User: I have two sequences to work through. The target is an anti-sigma factor antagonist from Bacteria, possibly one domain of it: MGAILNTTAFVSDKVQTNGDISVIKVKGYLDATTSEELDSKIDEMLKAKHFNIIVDLHEVEYVSSMGWGVFLSKIRDVRMNDGDLKLARMQPDVYEVYRVLEFELFLKSYDTLAEAIAGFSRNGHAIS
The starting design is a nanobody: QVQLVESGGGLVQAGGSLRLSCAASGSTTEVLYYGWYRQAPGKQRDFLAVILNAGFPAYADSVKGRFTISRDNAKNTAYLQMNSLKVEDTAVYYCAAILDYGDVDRYWGQGTQVTVSS

Here is the predicted structure of the unmutated complex.
């Protein structure tokens, strides 16, 4: 069962952030194949020095263990560069898996893109 | 129904090491998630570590760098290597499993006692 990764332009916000903010929109199923595509996309952003990343999951119906693995492995790379990888707009079923698998201990999630963007707004000195 | 049986617990001196095992039986379904938890007397059960069927281990801050979770899918078994043990690590250690996304209920083993003496 294949999934469509809908890659969109990232958003730059220069107000009160530690660098530009980039948004990756994903659609459909994050299976093994589409998770590899997401992994490569995040690598591209890291090479371009974009360390403030939001993954918008509004249109994502399913995240495989490979998909979660991409988030868990990439957040380490991102945080080593003083950035963060934030999840936004999970559908209820995906959010339930996120909660049950204890991933809220490792990954920040937000109900809206605005809230996720606000999570970066304190000039790199944000309260932890 | 899956059954989880922990083993490898016991008495160990502070600074020592133990390796816990969690054997899953009674199901042919590949286990999506193994987790290790512990519970000291009078305390809540604490999360320690998780590993997915694709790998990707993650750890609670309290054990990061000292404990290592791993799994052998061919044996339907998860492991917790515990190094540099402290008296504070004394607890009953539990393995947990989630079979797949269609069954998000967490299955628990019976627990294995780990006692760290000073």
What is this target, and where does the binder sit on it?

Expert: Proteins of this family help control transcription by countering anti-sigma factors, which hold sigma factors back. The site combines a loop, Y62 to S64, with helix residues including S65, M66, W68, G69, L72, V97, V100, L101, F103 and F106. It is mostly hydrophobic, with polar spots at S65 and the acidic E102. On the binder, L52, N53, A54, F56 and A58 of CDR2 cover S65, M66, G69, F103 and F106, while Y101 of CDR3 reaches the 62–64 loop and W68. Binder R106 pairs with the target's E102, near framework residues Y37 and F47. All of this is computed: a model proposes the structures and judges each interface, and nothing is measured in a laboratory.

User: Start with CDR3. What does R to K at position 106 do?

Expert: R to K at position 106 is predicted to be beneficial, so this design becomes the baseline. The binder's R106 forms a salt bridge with the target's E102 and a hydrogen bond to the backbone of V100. K106 keeps both and also rests against V100. Both side chains are positively charged, which suits an acidic partner; the added contact with V100 may account for the gain.

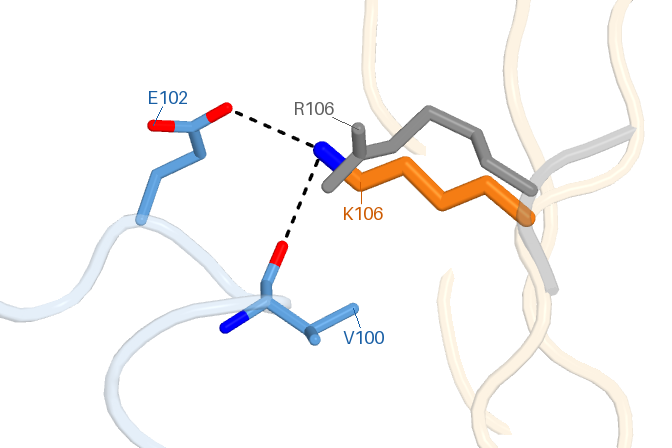
R to K at position 106, with the old side chain in gray, the new one in orange and the target's V100 and E102 in blue. Dashes in these pictures mark polar contacts in a single prediction; the description keeps to bonds found in a majority of the models.

User: Next, V to A at position 104, also in CDR3?

Expert: V to A at position 104 is predicted to weaken binding, and the baseline stays. V104 lies against the target's E96 and V100, whereas A104 touches L101 instead. The modelled pose shifts too: binder Y37 loses its hydrogen bond to E102, although V50 and L52 gain contact with F106. Alanine probably offers too little hydrophobic surface here.

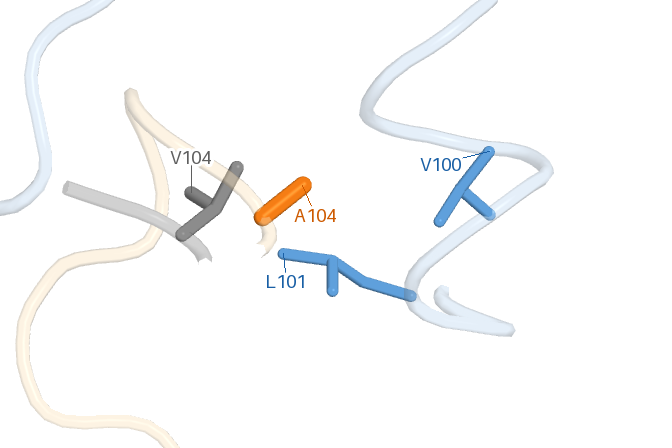
V to A at position 104, with the old binder laid onto the new pose and the target's V100 and L101 drawn.

User: And D to I at position 100, near the tip of CDR3?

Expert: D to I at position 100 is predicted to be neutral, so the baseline is kept. D100 has no lasting contact with the target. In the variant, the backbone of I100 hydrogen-bonds to the backbone of the target's M66, in a different pose. Since that bond does not involve the new side chain, the contacts give no clear verdict on isoleucine itself.

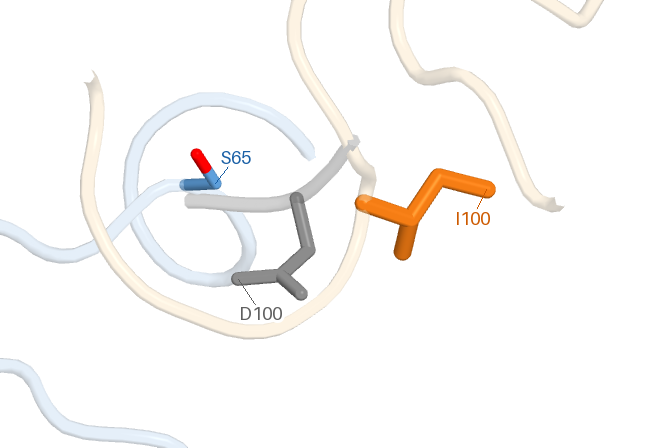
D to I at position 100, with the old binder laid onto the new pose and the target's S65 drawn.

User: What about P to L at position 57, in CDR2?

Expert: P to L at position 57 is computed to be highly unfavorable, and the baseline is unchanged. P57 only grazes the target's R76, and L57 has no stable contact at all. Losing so slight a touch does not explain so large a drop, and the cause stays open.

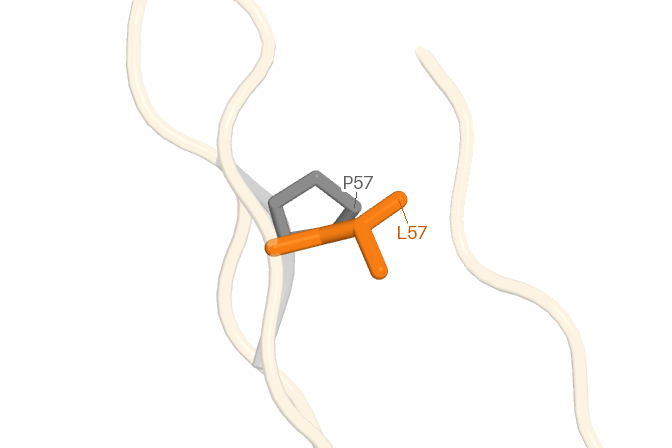
P to L at position 57, where no target residue is close enough to be drawn.

User: Then A to T at position 58, at the end of CDR2?

Expert: A to T at position 58 is disfavored by the calculation, so the baseline holds. Both A58 and T58 sit against the target's F106, so the list of contacts does not change. One plausible reason is polarity: threonine brings a hydroxyl group to a greasy aromatic neighbor.

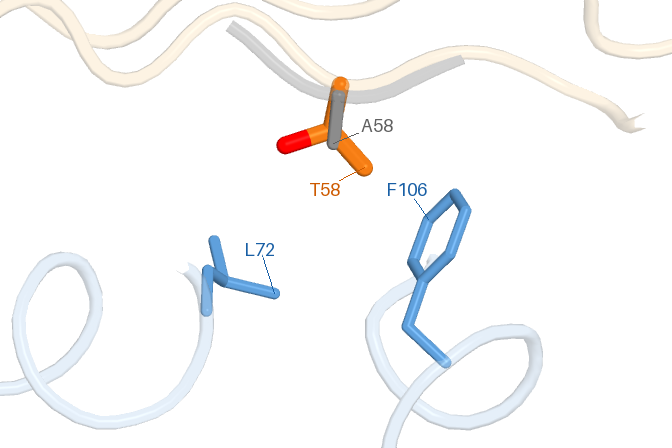
A to T at position 58, with the target's L72 and F106 drawn.

User: How does L to W at position 52 fare, in the middle of CDR2?

Expert: L to W at position 52 is predicted to be severely damaging, and the baseline remains. L52 nestles against the target's S65 and F103. With W52 the model cannot place the binder with confidence, so the new contacts can't be trusted. Tryptophan's bulk is the likely problem.

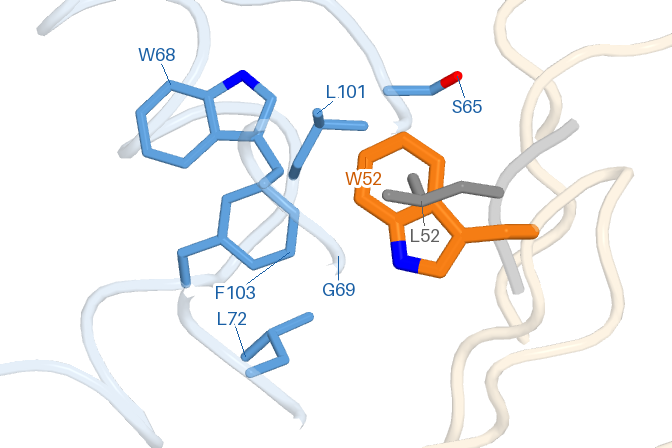
L to W at position 52, with the target's S65, W68, G69, L72, L101 and F103 drawn.

User: And L to F at the same position, 52?

Expert: L to F at position 52 is also strongly disfavored by the calculation, leaving the baseline in place. The contacts at stake are again those of L52 with the target's S65 and F103, and the model is unsure where the F52 variant docks. Phenylalanine is smaller than tryptophan but still a bulky aromatic, so size remains a reasonable explanation.

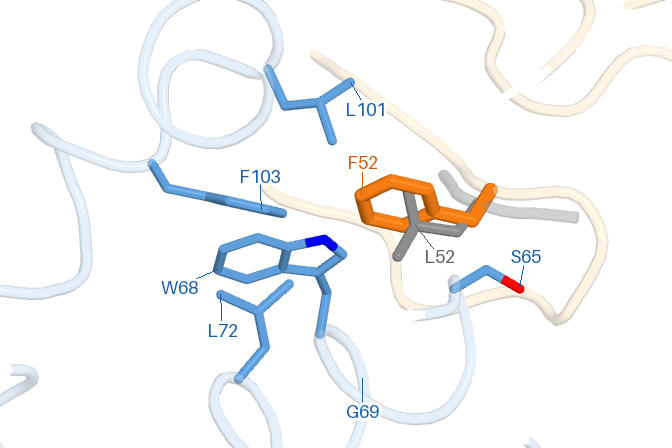
L to F at position 52, with the target's S65, W68, G69, L72, L101 and F103 drawn.

User: Back to CDR3: what does I to F at position 98 do?

Expert: I to F at position 98 is predicted to weaken binding greatly, and the baseline is retained. I98 touches both V100 and L101 on the target; F98 keeps only L101. Binder Y33 gains contact with S65, which evidently does not make up for the change. The larger, flat ring probably suits this spot less well than isoleucine.

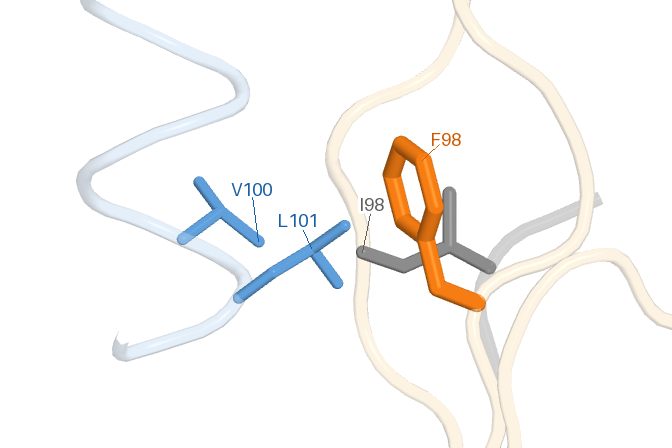
I to F at position 98, with the target's V100 and L101 drawn.

User: What about A to M at position 58?

Expert: A to M at position 58 is predicted to be tolerated, with no real change, so the baseline stays. M58 keeps A58's contact with the target's F106 and adds one with L72. Unlike threonine, methionine is nonpolar, which may be why it is accepted; the extra contact brings no predicted gain.

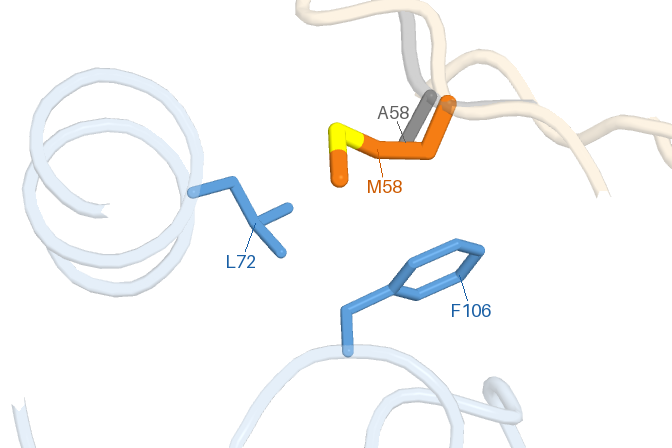
A to M at position 58, with the target's L72 and F106 drawn.

User: Now CDR1. How about L to A at position 32?

Expert: L to A at position 32 is predicted to be advantageous, and this design becomes the baseline. L32 only brushes the target's S65, and A32 has no lasting contact, so little is lost directly. Elsewhere, the backbone of binder A54 gains a hydrogen bond to S65, Y101 meets L101 and V104 meets V97. In exchange, L52 loses S65, and Y101 loses S64 and a hydrogen bond to the backbone of S65. These rearrangements may explain the gain, but the contacts do not settle it.

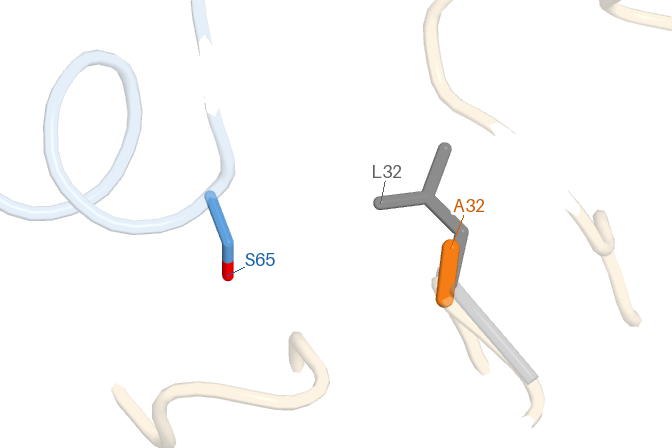
L to A at position 32, with the target's S65 drawn.

User: And L to R at position 52?

Expert: L to R at position 52 is computed to be very unfavorable, so the baseline is kept. In this baseline, L52 lies against the target's W68 and F103. The model finds no dependable placement for the R52 variant. A positive charge is likely to be a poor match for those two aromatic residues.

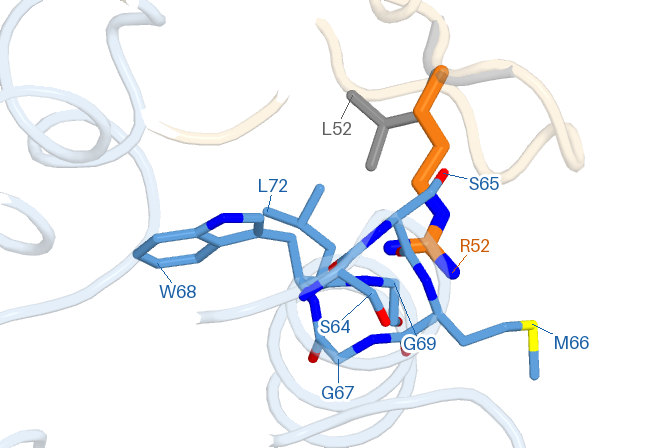
L to R at position 52, with the variant laid onto the earlier design's pose and the target's S64, S65, M66, G67, W68, G69 and L72 drawn.

User: What about L to A at position 52?

Expert: L to A at position 52 is predicted to be highly deleterious, and the baseline does not move. The starting contacts are the same, with the target's W68 and F103, and again the modelled placement is unreliable. Alanine is nonpolar but short, so it probably leaves much of leucine's hydrophobic contact unfilled.

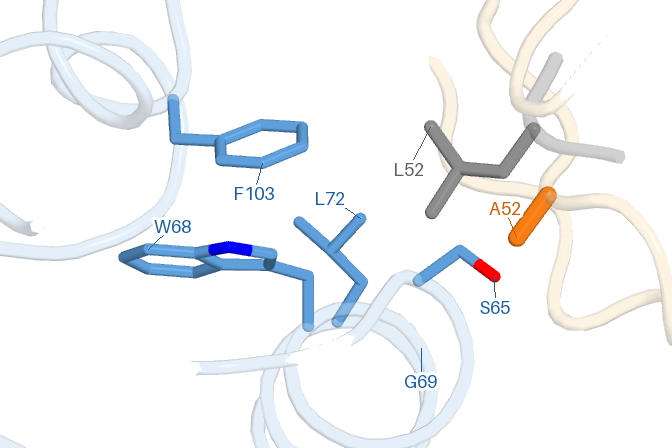
L to A at position 52, with the target's S65, W68, G69, L72 and F103 drawn.

User: Two positions along, what does A to L at position 54 do?

Expert: A to L at position 54 is predicted to be deleterious, so the baseline stands. A54 touches the target's S65 and M66, and its backbone hydrogen-bonds to S65. L54 keeps only M66, and binder Y101 also loses its hydrogen bond to S65 while regaining contact with S64. The larger side chain probably crowds this spot.

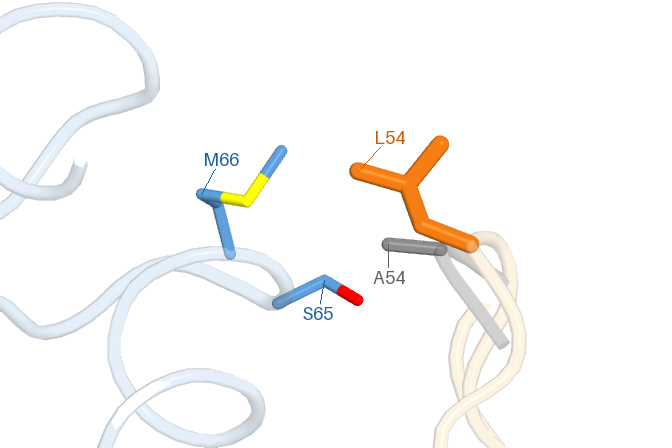
A to L at position 54, with the target's S65 and M66 drawn.

User: And Y to W at position 101, in CDR3?

Expert: Y to W at position 101 is disfavored by the calculation, and the baseline remains. Y101 contacts Y62, S65, W68 and L101 on the target and hydrogen-bonds to S65. W101 keeps S65, W68 and L101 and adds V97, but loses Y62 and the hydrogen bond. An aromatic ring alone seems not to be enough; tyrosine's hydroxyl probably matters too.

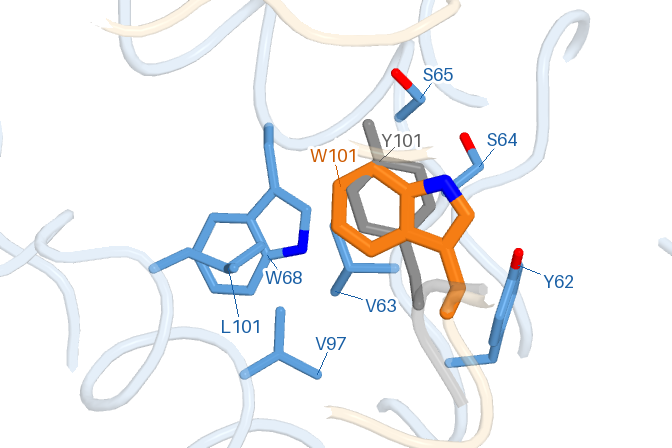
Y to W at position 101, with the target's Y62, V63, S64, S65, W68, V97 and L101 drawn.

User: In CDR1, what about Y to S at position 33?

Expert: Y to S at position 33 is predicted to strengthen binding, and this design becomes the baseline. Y33 rests against the target's L101, while S33 hardly reaches it. The contacts therefore don't explain the improvement. They suggest only that a large aromatic side chain is not needed here.

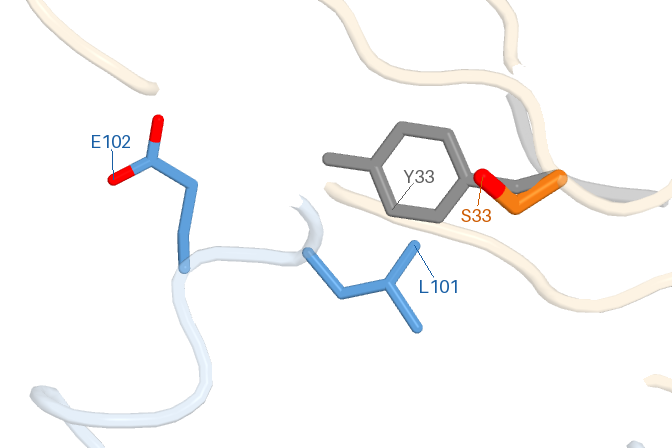
Y to S at position 33, with the target's L101 and E102 drawn.

User: How does F to I at position 56 do, in CDR2?

Expert: F to I at position 56 is predicted to be severely damaging, so the baseline is unchanged. F56 covers the target's M66, G69 and S73; I56 holds G69 and picks up L72 but gives up the other two. Binder A54 also loses M66, and Y101 its hydrogen bond to S65. Isoleucine is hydrophobic as well, so the missing aromatic ring is the likelier cause.

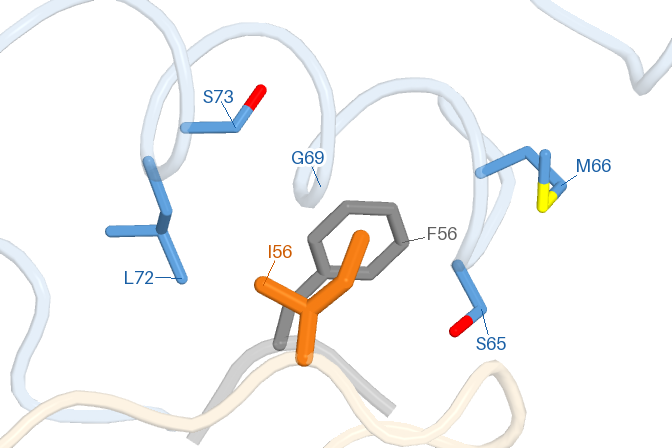
F to I at position 56, with the target's S65, M66, G69, L72 and S73 drawn.

User: And Y to G at position 101?

Expert: Y to G at position 101 is computed to be extremely unfavorable, and the baseline holds. All of Y101's contacts with the target's Y62, S65, W68 and L101 vanish, as does its hydrogen bond to S65. Binder I98 gains V100, a small return. Glycine has no side chain with which to replace either the ring or the hydroxyl.

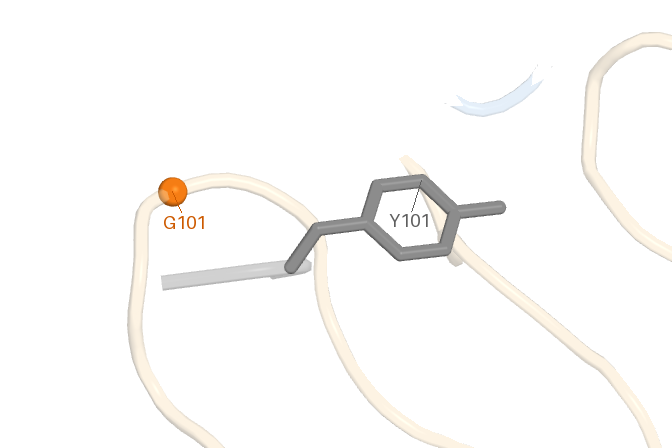
Y to G at position 101, with the old binder laid onto the new pose and no target residue close enough to be drawn.

User: What about D to G at position 103, in CDR3?

Expert: D to G at position 103 is predicted to be neutral, so the baseline is kept. D103 makes no lasting contact with the target, and G103 merely skims V97. Binder L52 loses W68 and V104 loses V97, yet the prediction hardly moves. The acidic side chain appears dispensable.

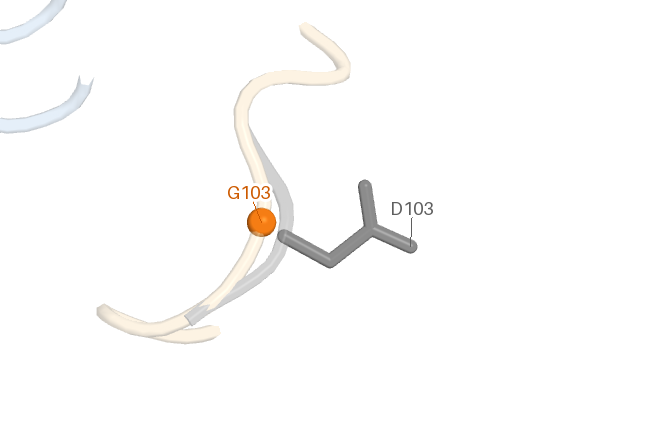
D to G at position 103, where no target residue is close enough to be drawn.

User: Which design is the overall best, then?

Expert: It is the baseline carrying R to K at position 106, L to A at position 32 and Y to S at position 33. The calculation strongly favors it over the starting design, and its modelled interface is confident, though whether it really binds is unknown. Its sequence is: QVQLVESGGGLVQAGGSLRLSCAASGSTTEVASYGWYRQAPGKQRDFLAVILNAGFPAYADSVKGRFTISRDNAKNTAYLQMNSLKVEDTAVYYCAAILDYGDVDKYWGQGTQVTVSS

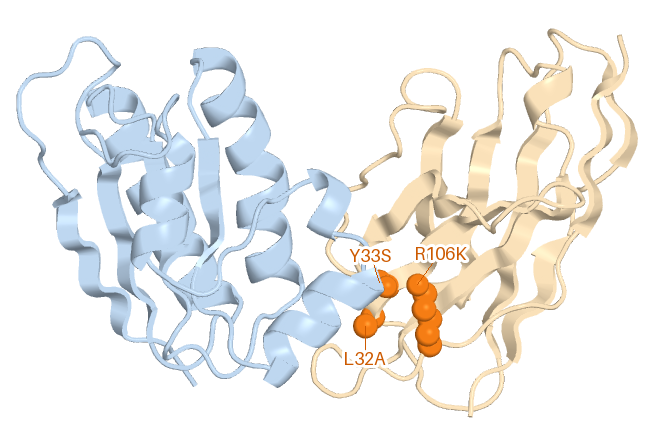
The whole final complex, with the target in pale blue, the binder in pale orange and the side chains that differ from the start shown as orange spheres.

User: What does this target want from a binder?

Expert: The predictions favor a closely fitted hydrophobic surface with a few polar anchors. In CDR2, position 52 wants leucine, facing the target's S65, W68, L101 and F103: larger aromatics, a charge and a shorter side chain all fare far worse. Position 54 favors small alanine beside S65 and M66, and position 56 favors phenylalanine over M66, G69 and S73. Position 58, against F106, accepts alanine or methionine but not threonine, so nonpolar looks safer. Proline is best kept at 57, for reasons the contacts don't show.

In CDR3, position 101 needs tyrosine, for both its ring and its hydrogen bond to S65. Isoleucine is preferred to phenylalanine at 98 and valine to alanine at 104, both near V100 and L101. A positive charge at 106 pairs with E102, with lysine favored over arginine. Positions 100 and 103 tolerate the single change tried at each.

In CDR1, smaller residues are favored at 32 and 33, though the reason is uncertain. Framework Y37 and F47, and N53 in CDR2, also contact the target, at E102, around F106 and at S65 respectively; no edit tests them, so keeping them is simply the cautious choice. Above all, avoid adding bulk at 52, 54 or 98, or trimming the side chains at 52, 56, 101 and 104.